Engineer: What surface does this nanobody cover on its target, a DUF1652 domain-containing protein from Pseudomonas?

Target sequence: MAGYGLSSLEIKALLERVFLPDLCRCISRDNDNMDLTLISAEDPSVYVRVPGISLRSLDSSRAIADLVAQVKGLLVARKEAVGLDLPRKMKK

Starting nanobody: EVQLAESGGGLVEPGGSLRLSCAASGRLSSDAFLGWGRQAPGKQRELVATITSGGRAAYVDSVKGRFTISRDNAKNTVYLQMNSLKPEDTAVYYCNAWYDSGRDGDKESWGQGTQVTVSS

Modelled complex:
Amino acid sequence: MAGYGLSSLEIKALLERVFLPDLCRCISRDNDNMDLTLISAEDPSVYVRVPGISLRSLDSSRAIADLVAQVKGLLVARKEAVGLDLPRKMKK
Amino acid sequence: EVQLAESGGGLVEPGGSLRLSCAASGRLSSDAFLGWGRQAPGKQRELVATITSGGRAAYVDSVKGRFTISRDNAKNTVYLQMNSLKPEDTAVYYCNAWYDSGRDGDKESWGQGTQVTVSS
């Protein structure tokens, strides 16, 4: 915990910029937890929600990059599910 | 809780225009995102446009270039200018908000809807 960590406001601002042009809502529920909603800028009916992200776990640029990659992957998977017009929930 | 009230729907000819308004009341935080969704007969409701508190907008492809979302932060009101309307735009249009509810976190709320019918 010693050394530099970003405040919750700094983490929110970073995440909101990092996902552009997609729209990121980062809402802190308390000092330790954040809910993230990522909305596709190209199709706002396509979005993902990731509740309960630990702000304390975002204590390095690697941790933040890993979260960003994970959330972007979820949005891609959501776009694919919608684009396939799946008659059943995501196959494979 | 946030209350959303839509107005401006109606019957319009193909190629025509309508402007929808939605007033948000209650405890809407200044960082709220506002938007519009629609539900056509036999389909699921889906967002078609969203605007951030800072004015960044996103649209589905089927309405880009024809619809414009805007907001008046002083009035907590969101607008949807719909131009070049087509029969496939026929739907109930719903106002949408994403807002910080405090201890319950980020929440989504929908209005009661306003009918838009595009028919000759």

Analyst: It covers strands bearing the target's L23, R25, I27, T37, Y47 and R49, plus the loop from A41 to S45. Numbering is sequential along each chain. All structures and outcomes here are computed predictions, not measurements.

Engineer: True or false: W98M, in the binder's CDR3, would outperform the starting sequence.

Analyst: True, by a large predicted margin. Tryptophan rests against the target's R25, T37, Y47 and R49. Methionine leaves R49 and reaches I39, while the binder's D106 gains a salt bridge to R49. A slimmer, flexible side chain probably fits these strands better. This becomes the parent sequence.

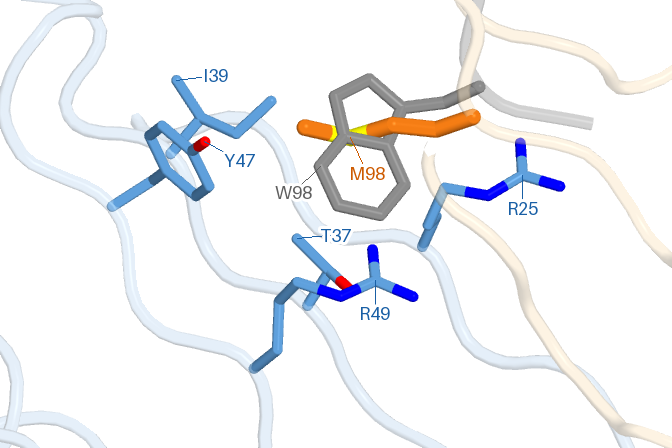
W98M beside the target's R25, I39, Y47 and R49, with the old side chain gray, the new one orange and target residues blue. Throughout, dashed lines are the polar contacts of just the one model drawn; only those that persist from model to model count as bonds in the text.

Engineer: After A58I in CDR2 and S101G in CDR3, does it bind more or less avidly?

Analyst: More avidly, the predictions suggest. Isoleucine keeps alanine's contacts with the target's A41 and P44 and adds L23, plausibly filling a hydrophobic gap. Position 101 makes no steady contact either way, though neither edit is tested alone. Both join the parent sequence.

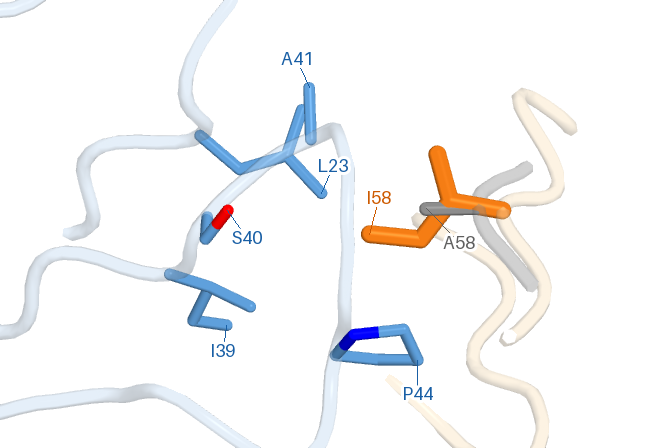
A58I with the target's L23, A41 and P44.

Engineer: With G105M and D106Q in CDR3, how would it fare?

Analyst: Likely far worse than the parent sequence. Methionine lies against the target's I27, R29 and D35, which glycine only grazes. But glutamine gives up aspartate's salt bridge to R25 and hydrogen bond to T37. Either edit could be responsible.

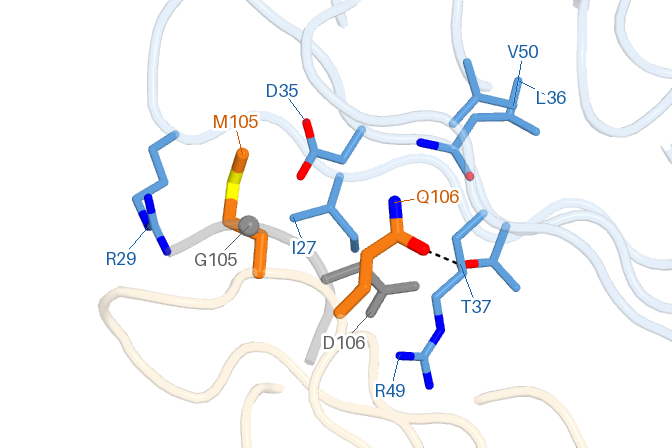
G105M and D106Q near the target's I27, R29, D35 and T37.

Engineer: Is D106N alone a poorer binder than the parent sequence?

Analyst: Yes, far poorer in the prediction. Asparagine still hydrogen-bonds to the target's R25 and T37, but the salt bridge and a backbone hydrogen bond with R49 disappear. The shapes are so similar that the lost charge probably matters, even with new salt bridges forming elsewhere.

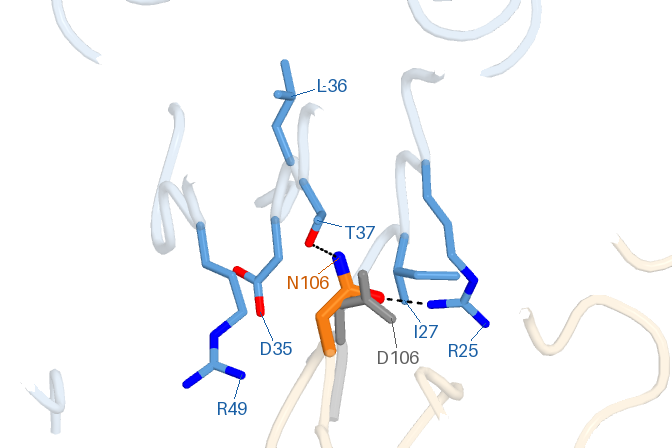
D106N with the target's R25, T37 and R49.

Engineer: True or false: D100R in CDR3 would beat the parent sequence.

Analyst: False, it is predicted to fall far short. Aspartate sits against the target's I27, while the arginine variant has no reliable placement. Repulsion from this arginine-rich surface is possible, but there are no dependable contacts to check.

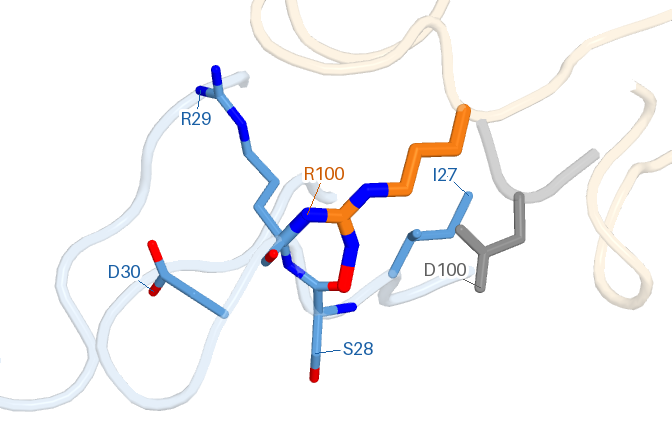
D100R near the target's I27 and R29.

Engineer: Does G105R alone make binding more or less avid?

Analyst: Less avid, as modelled. Where glycine hardly touches, arginine meets the target's D35 but brings a positive charge close to R29. The binder's neighboring D106 also loses its hydrogen bond to T37, so both repulsion and loop distortion may contribute.

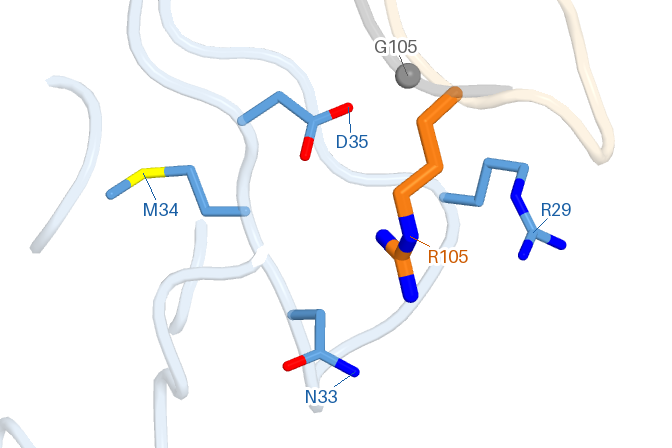
G105R with the target's R29 and D35.

Engineer: Were CDR3 to carry D100G and D104N, how would it compare?

Analyst: Likely worse than the parent sequence. Glycine gives up most of the contact with the target's I27, while position 104 only brushes R29 and D35 either way. Lost packing or less negative charge near the arginines could explain it.

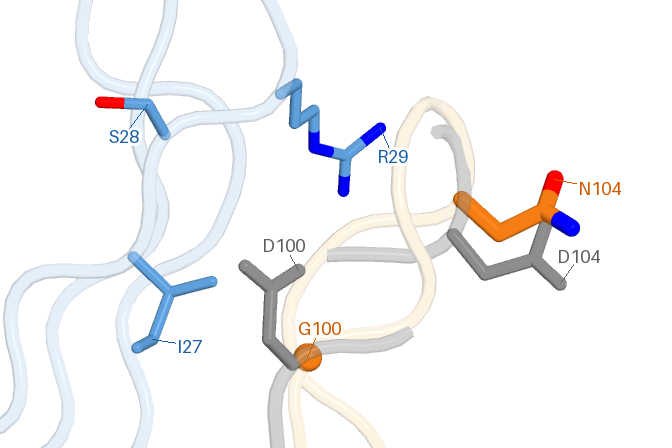
D100G and D104N near the target's I27, S28 and R29.

Engineer: Do R56Y in CDR2 and Y99F in CDR3 make a poorer binder?

Analyst: Yes, a much poorer one is predicted. Tyrosine preserves arginine's contact with the target's L23 but loses its hydrogen bond to the P21 backbone. Position 99 scarcely reaches R25 with either ring. I suspect the lost bond, though the edits are not separated.

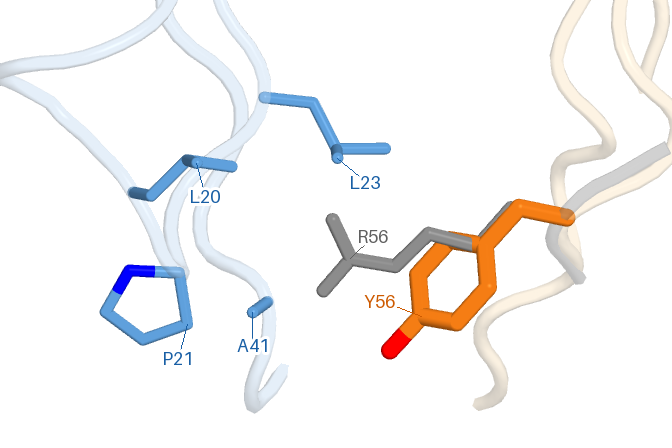
R56Y with the target's P21 and L23.

Engineer: True or false: M98R with G102R, both in CDR3, would outperform the parent sequence.

Analyst: False, it is expected to underperform badly. Arginine at 98 still meets the target's R25 but loses methionine's packing on I39 and Y47, and the binder's L47 and E108 also lose hold of that tyrosine. Position 102 stays peripheral, near S28 and R29. Positive charge may suit neither spot.

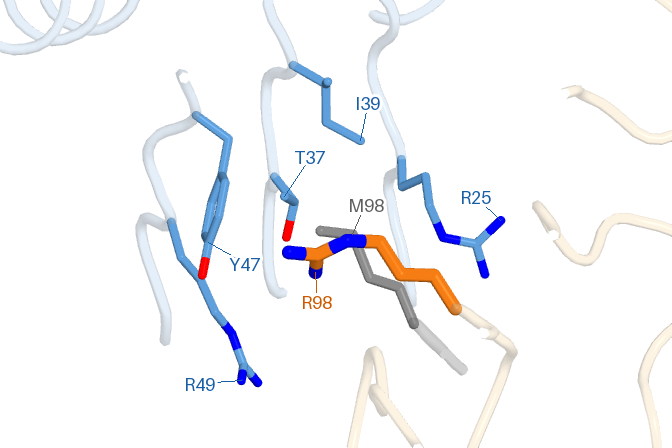
M98R among the target's R25, I39, Y47 and R49.

Engineer: After R103E in CDR3, is binding more or less avid?

Analyst: Apparently neither; predicted binding is about unchanged. Arginine skims the target's R29, and glutamate gains a backbone hydrogen bond with it, but no salt bridge. This position seems tolerant of either charge. The parent sequence stays.

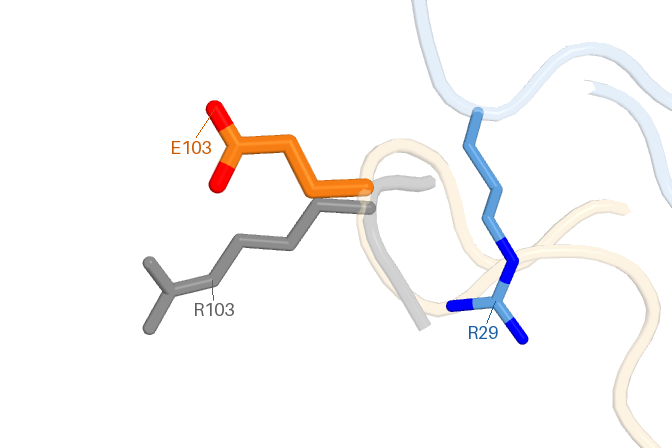
R103E beside the target's R29.

Engineer: How would it fare with R56N and I58G in CDR2?

Analyst: Likely far worse. Asparagine touches the target's L20 instead of holding P21 and L23, and glycine nearly vacates the patch of L23, A41 and P44. A new backbone hydrogen bond from the binder's Y59 to A41 apparently cannot compensate for the combined losses.

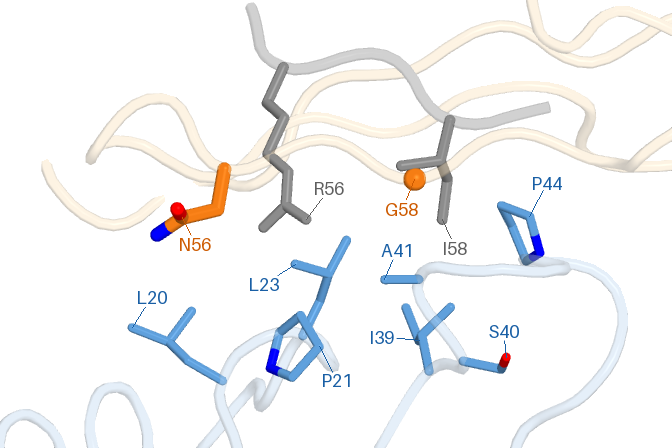
R56N and I58G with the target's L20, P21, L23, A41 and P44.

Engineer: Is G105N a poorer binder than the parent sequence?

Analyst: Yes, far poorer by prediction. Asparagine adds contact with the target's D35, yet the binder's D106 again loses T37, and M98 stops packing on R25. Since this side chain is neutral, repulsion cannot be the whole story at 105. The loop may need glycine's backbone freedom.

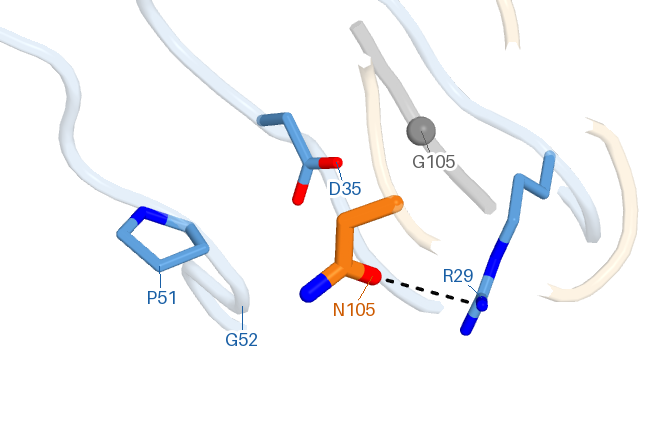
G105N near the target's R29 and D35.

Engineer: True or false: A32V in CDR1 with G105S would improve on the parent sequence.

Analyst: False, the predicted drop is large. Position 32 only grazes the target's R25 before and after, and serine hardly reaches R29 and D35. Once more the binder's D106 loses its bond to T37. That fits a need for glycine, although valine may share the blame.

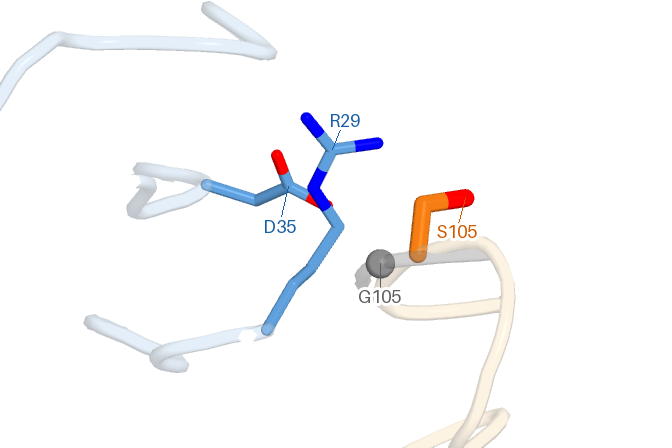
G105S near the target's R29 and D35.

Engineer: With E108H in CDR3, does it bind more or less avidly?

Analyst: Much less avidly in the model. Glutamate packs against and hydrogen-bonds to the target's Y47. Histidine meets I39 instead, and the binder shifts position, with framework E46 losing the target's S45. Glutamate probably helps fix the binder's orientation.

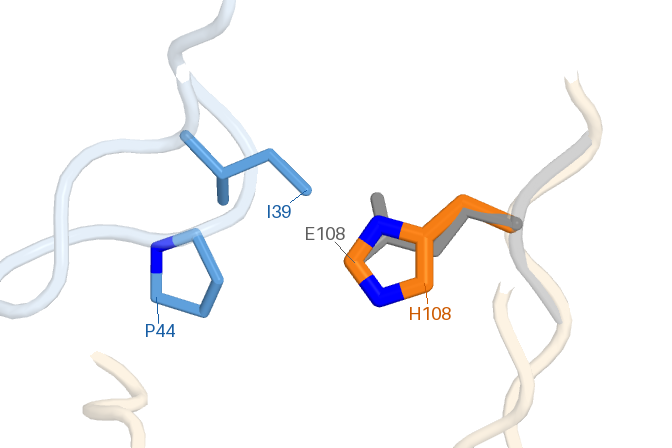
E108H with the target's I39 and P44, the old binder overlaid on the new pose.

Engineer: Were the binder to carry D106E, how would it fare?

Analyst: Likely worse than the parent sequence. Glutamate retains the salt bridge to the target's R25 and the backbone hydrogen bonds with D35 and R49, but misses T37. Keeping the charge seems to soften the loss compared with asparagine, while the extra length may spoil the fit.

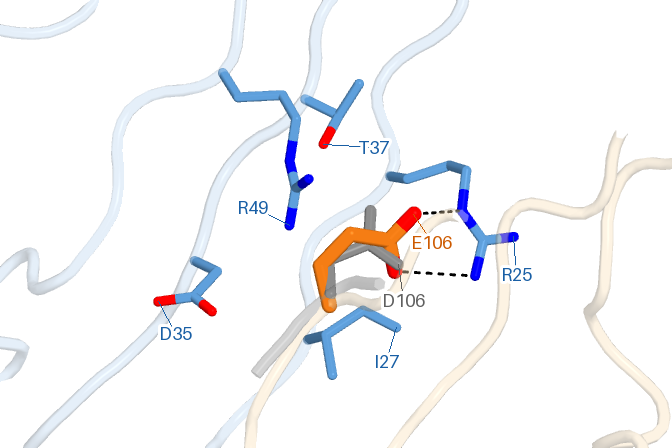
D106E with the target's R25, D35, T37 and R49.

Engineer: Do R103D and D106F together make a poorer binder?

Analyst: Yes, far poorer as computed, and the variant cannot be placed with confidence. Phenylalanine offers neither the charge nor the polar side chain that aspartate presents to the target's R25 and T37. Since 103 tolerates glutamate, D106F is the likelier cause, though that is an inference.

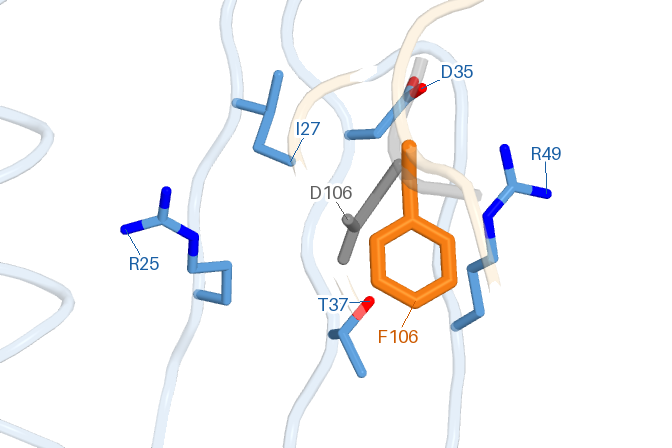
D106F among the target's R25, I27, T37 and R49.

Engineer: Which design comes out best overall?

Analyst: The parent sequence from round two, with W98M, A58I and S101G. It is predicted to bind far better than the start, with a confidently modelled interface.

Final sequence: EVQLAESGGGLVEPGGSLRLSCAASGRLSSDAFLGWGRQAPGKQRELVATITSGGRAIYVDSVKGRFTISRDNAKNTVYLQMNSLKPEDTAVYYCNAMYDGGRDGDKESWGQGTQVTVSS

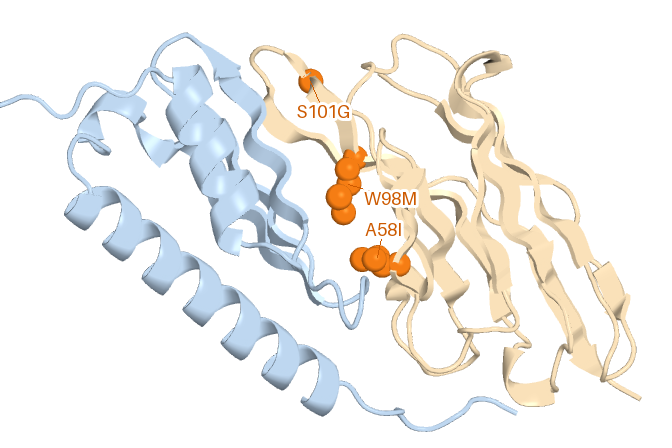
The final complex, with the target pale blue, the binder pale orange and the changed side chains as orange spheres.

Engineer: So what does this target want from a binder?

Analyst: The predictions favor a short acidic side chain at binder position 106, reaching both the target's R25 and T37, with glycine beside it at 105. They favor flexible, hydrophobic methionine at 98 against I39 and Y47, and glutamate at 108 bonding to Y47. With less certainty, they favor aspartate at 100 against I27, isoleucine at 58 over L23, A41 and P44, and arginine at 56 reaching the P21 backbone.

They disfavor neutralizing or lengthening D106, adding a side chain at 105, stripping the CDR2 contacts, and bringing new arginines toward the target's R25 and R29. Extra contacts or salt bridges elsewhere do not appear to repay the loss of these anchors.